User: A tryptophan sits among methionine, leucine and arginine side chains at a site on my target, a bacterial response regulator, possibly just one domain of it. How does my 77-residue minibinder meet that surface?

Target: MAESPHVLIVDDSARMVALLKRWLERADFRVTGVTTIQEAFAFLDNHVTDWVITDVMLPTGDGMDILERARVQQPGAKVVVMTAFGSQATRQRALSLGAYAFLSKPFSSQALLAILTRSADAADSS

Starting binder: MSERERRERREAERRFLEKARAIMEEFLRLKEEGASEEELENVLEQFEMYYLIAQEDYPGVNPVFRAMYAKMLEALR

Model: Through its second helix, which runs from target Gln110, past Trp23 and the Lys105 to Ser108 loop, to Ser13 and Arg15. All structures and binding outcomes here come from computation, and none is measured. Each round's mutations are made in the binder and judged against the baseline, the best design so far.

User: What do R15K and N42R do together?

Model: Binder Arg15, in helix 1, has no lasting target contact, while Asn42, in helix 2, rests against target Ser108 and hydrogen-bonds to Gln110. The pair is predicted to be neutral, so the baseline stays. The new Lys15 finds no partner either, and Arg42 only grazes target Gln110, suggesting that the asparagine's hydrogen bond is dispensable.

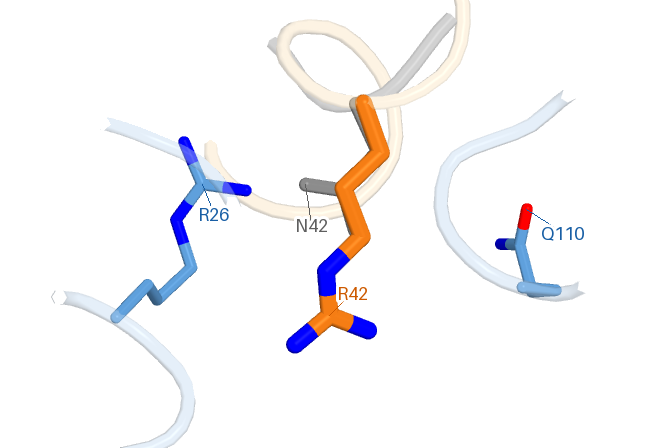
N42R near target Arg26 and Gln110, with the old side chain gray, the new one orange and target residues blue. Each close-up shows one of several predicted models, with close polar atoms joined by dashes; the text goes by what most predictions agree on, which may be fewer bonds.

User: What about M49I?

Model: Binder Met49, midway along helix 2, nestles among target Met16, Leu19, Trp23, Lys105, Pro106 and Phe107. Predicted affinity is much lower with isoleucine. No reliable bound arrangement emerges, so its contacts are unknown. Isoleucine is still hydrophobic, but it branches beside the backbone and probably cannot reach as far into this hollow.

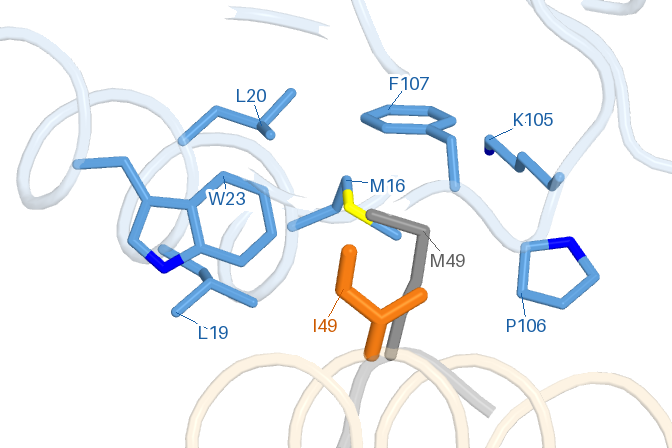
M49I among target Met16, Leu19, Trp23 and Phe107.

User: And E45L, one turn earlier?

Model: Binder Glu45 forms a salt bridge with target Arg26, hydrogen-bonds to Ser109, including its backbone, and lies against Trp23 and Ser108. Leucine is expected to hurt. The binder's placement becomes uncertain, plausibly because a hydrocarbon side chain can neither pair with arginine nor accept hydrogen bonds.

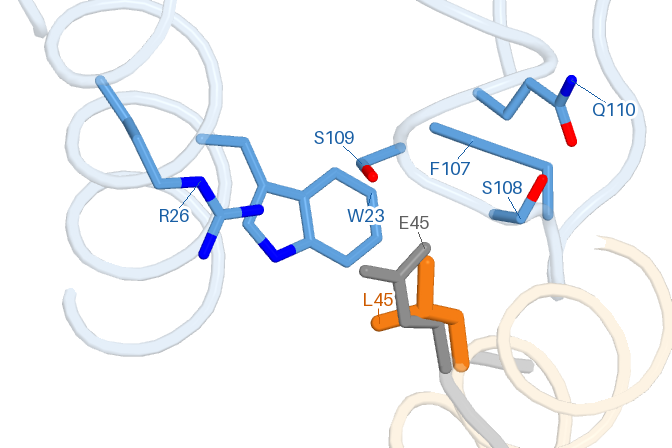
E45L beside target Trp23, Arg26 and Ser109.

User: How does M49D fare?

Model: This puts aspartate where the binder's methionine meets target Met16, Trp23 and Phe107, and it is predicted to be strongly deleterious. There is no dependable pose to inspect, but moving a carboxylate from water into a largely nonpolar hollow is likely to be costly.

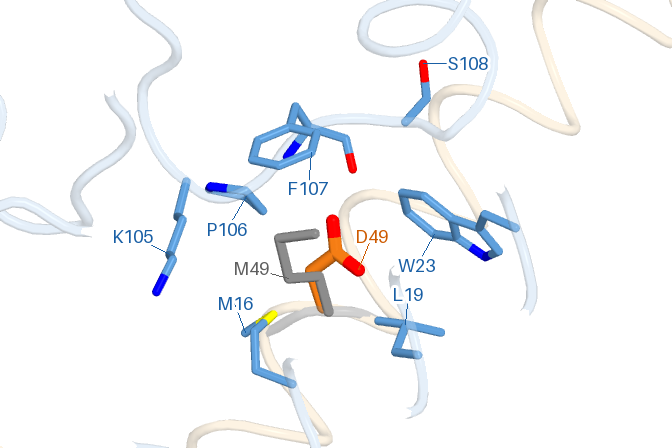
M49D with target Met16, Trp23, Pro106 and Phe107.

User: Suppose M49I comes with Q55M.

Model: Binder Met49 fills the hollow by target Trp23, and Gln55, further along helix 2, hydrogen-bonds to target Arg15. Predicted binding is greatly reduced, and the complex is poorly defined. M49I alone already causes a large loss, so this round says little about Q55M, except that it offers no rescue.

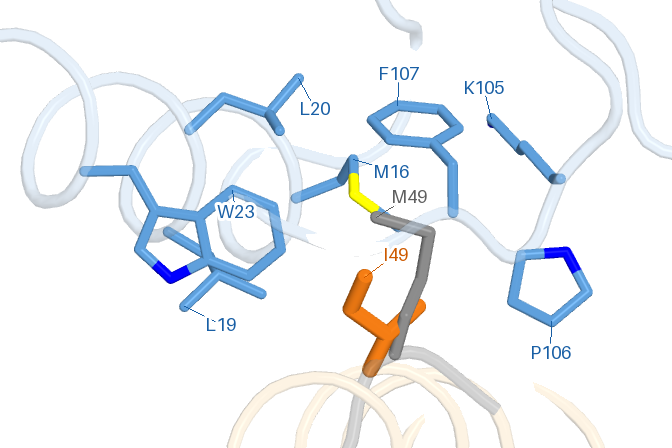
M49I, from the pairing with Q55M, near target Leu19, Trp23 and Phe107.

User: What happens with L52H?

Model: Binder Leu52, a turn beyond Met49, leans on target Arg15, Met16 and Leu19. The modelled interface deteriorates sharply. The histidine cannot be placed with confidence; its flat, polar ring presumably suits this greasy helix surface less well than leucine does.

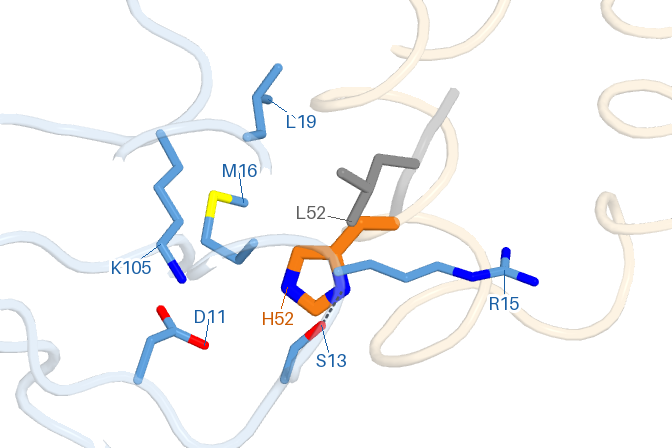
L52H near target Arg15, Met16 and Leu19.

User: And next door, I53D?

Model: Binder Ile53 lies against target Lys105. With aspartate, predicted affinity is far lower, and no trustworthy pose results. A salt bridge to the lysine might seem possible, but much of a lysine is hydrocarbon, and partly burying a charge beside it may cost more than pairing returns.

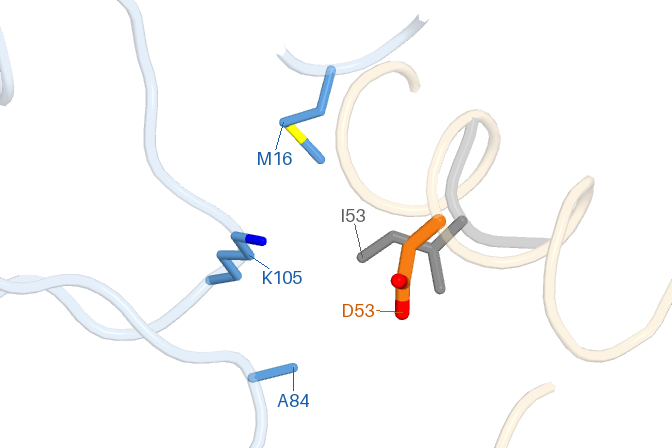
I53D with target Met16, Ala84 and Lys105.

User: What if M49V and L52Y are combined?

Model: Both original binder residues touch target Met16 and Leu19, with Met49 also reaching Trp23. The combination is expected to hurt badly. The new contacts are unresolved. Valine may leave a gap and tyrosine may crowd the target helix, but their effects cannot be separated.

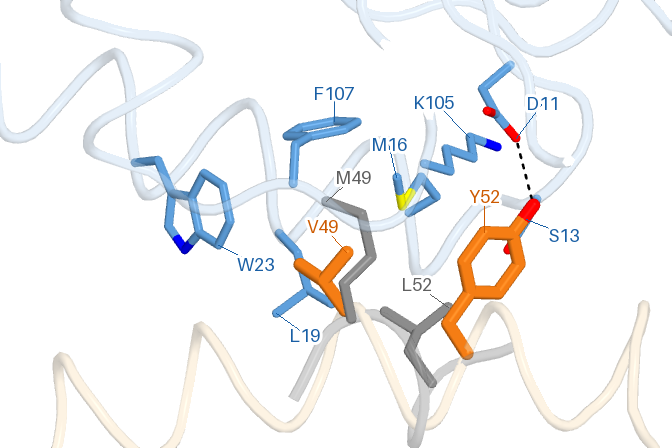
M49V and L52Y near target Met16, Leu19 and Trp23.

User: What does E56N do?

Model: Binder Glu56, late in helix 2, hydrogen-bonds to target Ser13. Predicted binding is essentially unchanged, and the starting design remains the baseline. Asn56 holds no persistent contact, but binder Glu45 picks up target Leu19 and a salt bridge to Arg22, while binder Asp57 meets target Phe85. Those gains may offset the lost bond, or the bond may matter little.

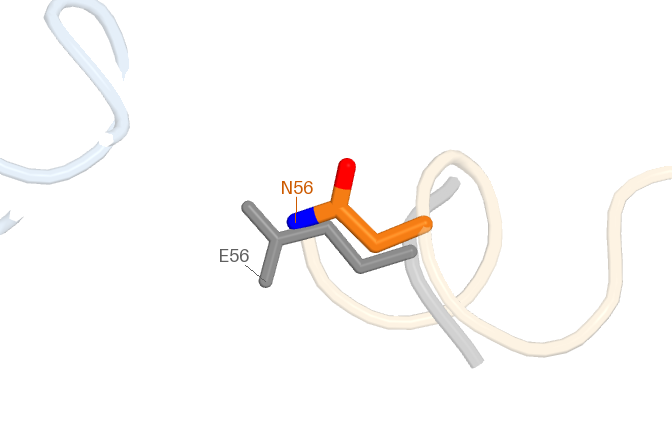
E56N, with no target residue close enough to be drawn.

User: How about M49W with Q55M?

Model: These replace the binder's methionine beside target Trp23 and its glutamine bonded to target Arg15. The pair is predicted to be highly deleterious, leaving no credible bound geometry. Tryptophan may be too bulky and rigid for the hollow, although Q55M could share the blame.

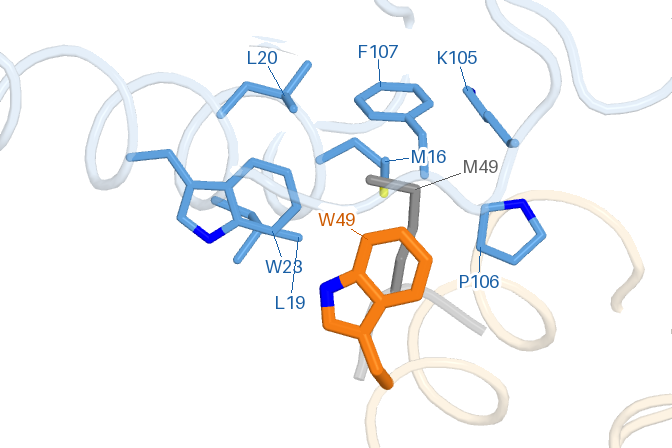
M49W among target Met16, Leu19, Trp23 and Phe107.

User: And N42L with D57S?

Model: Binder Asn42 touches target Ser108 and bonds to Gln110; binder Asp57, at the far end of helix 2, has no stable partner. Predicted affinity is much higher, and both mutations enter the baseline.

Leu42 now rests on target Arg26, and Ser57 brushes target Ala84 and Phe85. Binder Glu45 gains target Leu19 and a salt bridge with Arg22, while binder Leu52 loses target Leu19 and binder Gln55 loses its bond to target Arg15. The helix seems to settle differently, perhaps helped by leucine covering the arginine's hydrocarbon stem, but neither mutation can be credited alone.

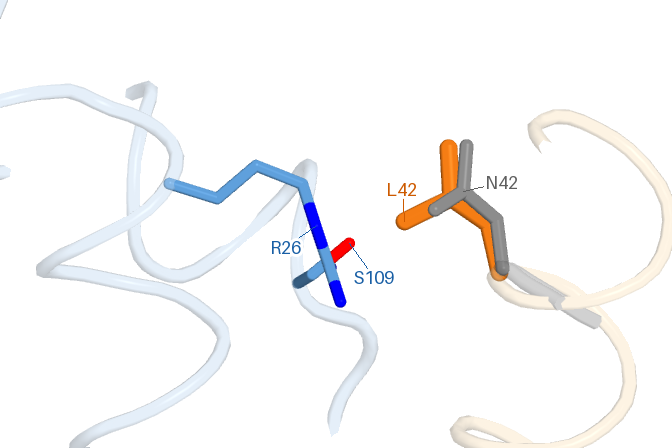
N42L near target Arg26 and Ser109.

User: From that baseline, what does M49L do?

Model: Binder Met49 now contacts target Met16, Leu19, Trp23, Pro106 and Phe107. Predicted binding is reduced. Leucine keeps these neighbors except Trp23, which suggests that methionine's length and flexibility matter in addition to its hydrophobicity.

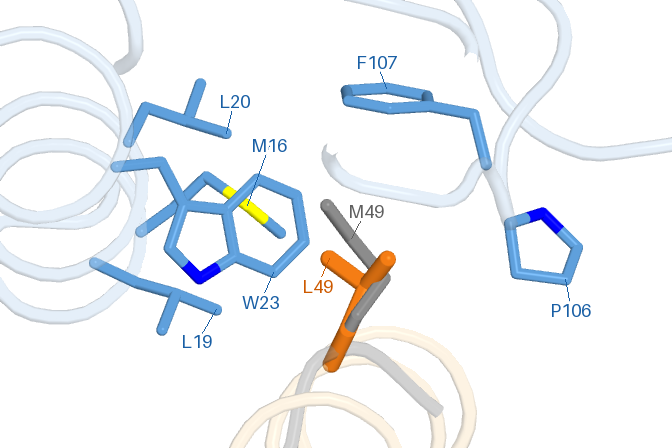
M49L with target Met16, Leu19, Trp23 and Phe107.

User: What about E41K and E45N?

Model: Both of these helix 2 glutamates form salt bridges with target Arg26. Binder Glu45 also pairs with target Arg22, touches Leu19 and hydrogen-bonds to Trp23. The modelled interface deteriorates severely, with no clear docking position left. Removing both acids and adding a positive charge near the arginines probably spoils the charge match, though each mutation's share is unknown.

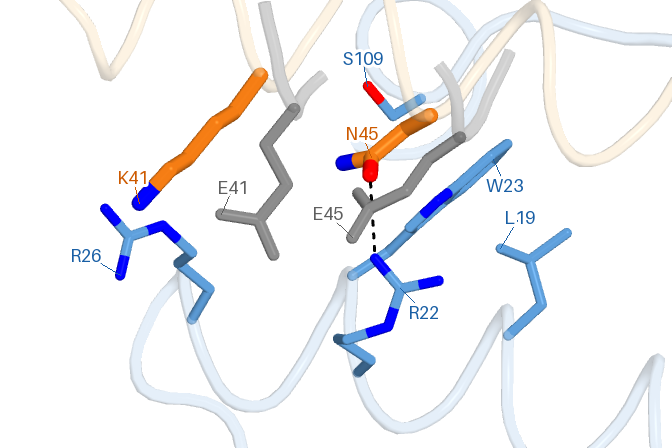
E41K and E45N near target Arg22, Trp23 and Arg26.

User: How do L42I and Q46F fare together?

Model: In helix 2, Leu42 sits on target Arg26 and Gln46 on target Ser108. Predicted affinity is far lower. Ile42 leaves the arginine and only skims target Ser109, Phe46 contacts target Phe107 and Ser108, and binder Glu48 gains target Leu19. Added contacts evidently need not mean a better fit. The lost arginine packing or the ring's bulk may be responsible, but the contacts do not settle it.

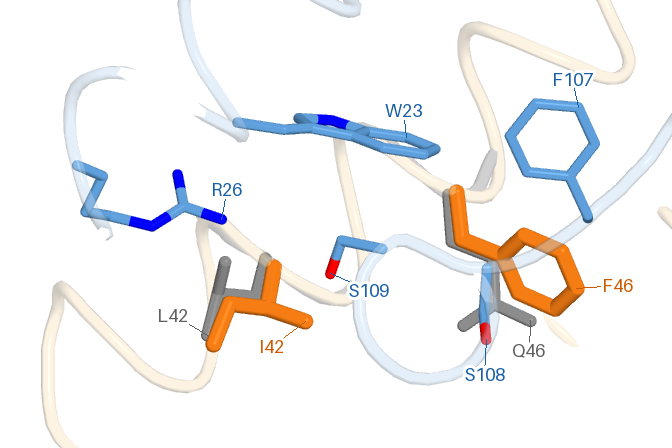
L42I and Q46F near target Arg26, Phe107, Ser108 and Ser109.

User: What does M49D do on the current baseline?

Model: Binder Met49 still spans the hollow from target Met16 to Phe107. Aspartate is again expected to hurt greatly, and the bound position is again uncertain. The mutations at binder positions 42 and 57 apparently do not ease the need for a nonpolar side chain here.

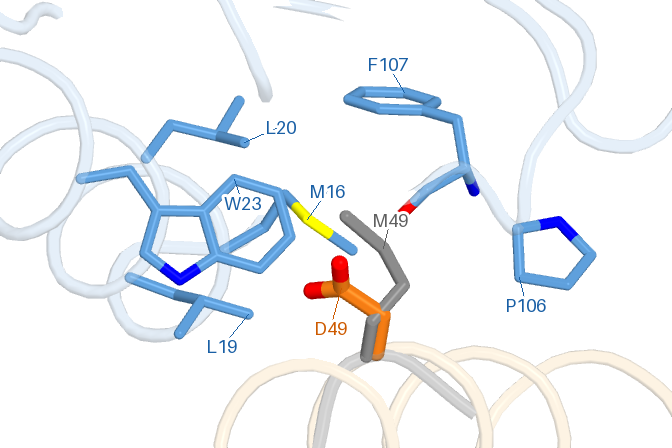
M49D among target Met16, Leu19, Trp23 and Phe107.

User: And I53T?

Model: Binder Ile53 touches target Lys105 and Pro106 in this baseline. Threonine is predicted to be beneficial and is carried forward with N42L and D57S.

Thr53 keeps both contacts. Nearby, binder Glu56 gains packing against target Ala84, though it also approaches the like charges of target Asp11 and Asp55. Threonine is branched like isoleucine but smaller and, unlike aspartate, uncharged, so it may let this end of the helix sit more snugly. The contacts explain the gain only in part.

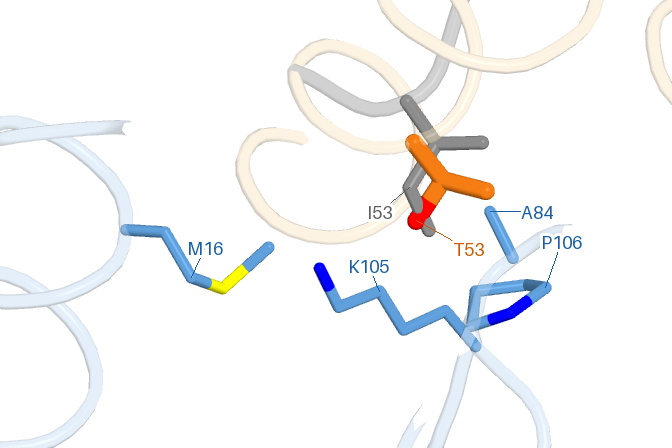
I53T beside target Ala84, Lys105 and Pro106.

User: What happens with A12R and Y50H?

Model: Binder Ala12, in helix 1, makes no sustained target contact, and Tyr50, in helix 2, lies against target Pro106. Together the mutations reduce predicted binding. Arg12 finds no partner, and His50 still touches the proline. The smaller, more polar ring may cover it less well, but an indirect effect of A12R is also possible.

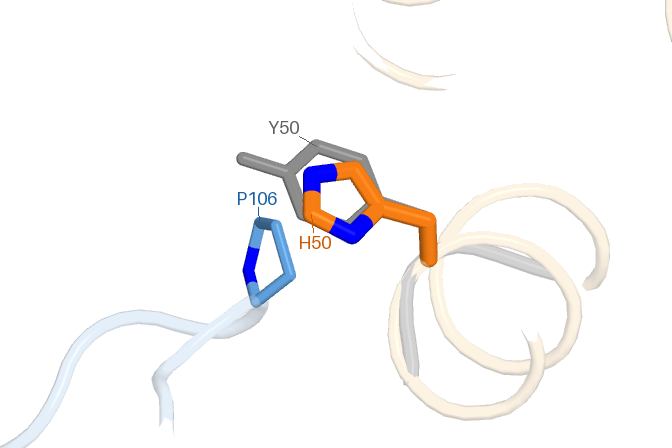
Y50H beside target Pro106.

User: And A12R with E56N?

Model: Binder Ala12 is off the interface, while Glu56 now forms a salt bridge with target Lys105 and rests on Ala84 and Phe85, near Asp11 and Asp55. This pair is predicted to be deleterious. Neither new residue keeps a regular target contact. E56N is neutral in the starting design, so the glutamate may matter more now that it pairs with lysine. However, A12R appears in both this round and the previous one and is never tested alone.

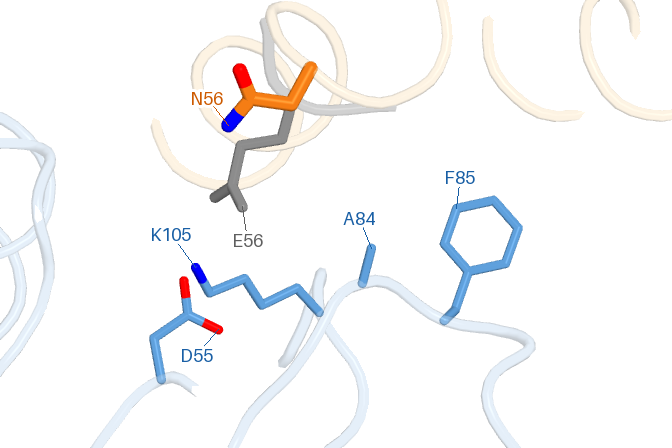
E56N near target Asp55, Ala84, Phe85 and Lys105.

User: What about M72L?

Model: Binder Met72 is in helix 3, with no consistent contact to the target. Predicted affinity is lower with leucine. Leu72 has no such contact either, so the interface offers no explanation; altered packing within the binder is one possibility.

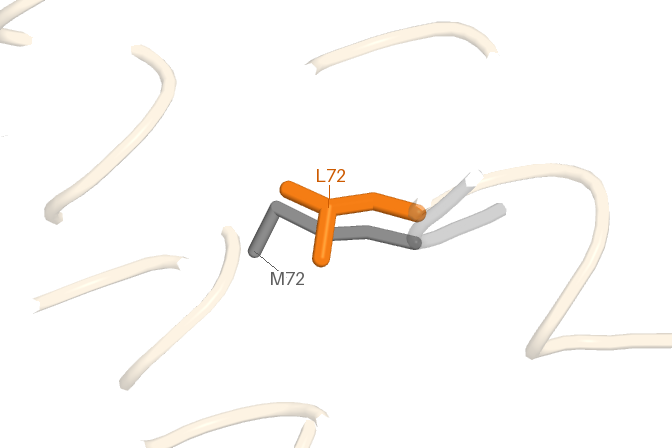
M72L, with no target residue near enough to be shown.

User: Which design is best overall?

Model: The one carrying N42L, I53T and D57S. Its predicted binding is greatly improved over the start, and its interface is modelled with confidence.

Final binder: MSERERRERREAERRFLEKARAIMEEFLRLKEEGASEEELELVLEQFEMYYLTAQESYPGVNPVFRAMYAKMLEALR

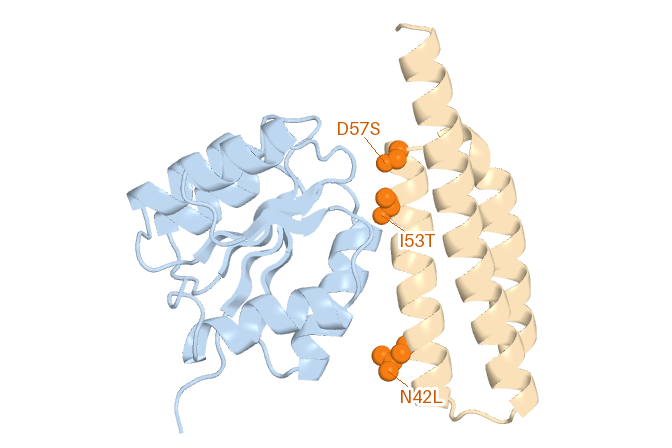
The whole final complex, with the target pale blue, the binder pale orange and the side chains changed by N42L, I53T and D57S as orange spheres.

User: So what does this target want from a binder?

Model: The predictions favor a helix with a nonpolar center and acidic flanks. At binder position 49, they prefer long, flexible methionine, reaching between target Met16, Leu19, Trp23 and Phe107; every design with a branched, bulky or charged replacement fares worse. Beside it, they favor leucine at 52 against target Arg15 and Met16, small, uncharged threonine at 53 against target Lys105 and Pro106, and probably tyrosine at 50 over that proline.

On one flank, binder Glu45 pairs with target Arg22 and Arg26, joined at Arg22 by binder Glu48. On the other, binder Glu56 pairs with target Lys105, though its value is less certain. Binder Leu42 and Ser57 are favored as a pair.

The predictions argue against aspartate at binder positions 49 or 53, histidine at 52, losing the acid at 45, and combining Ile42 with Phe46. They also favor keeping binder Met72, a reminder that residues away from the interface are not automatically free to change.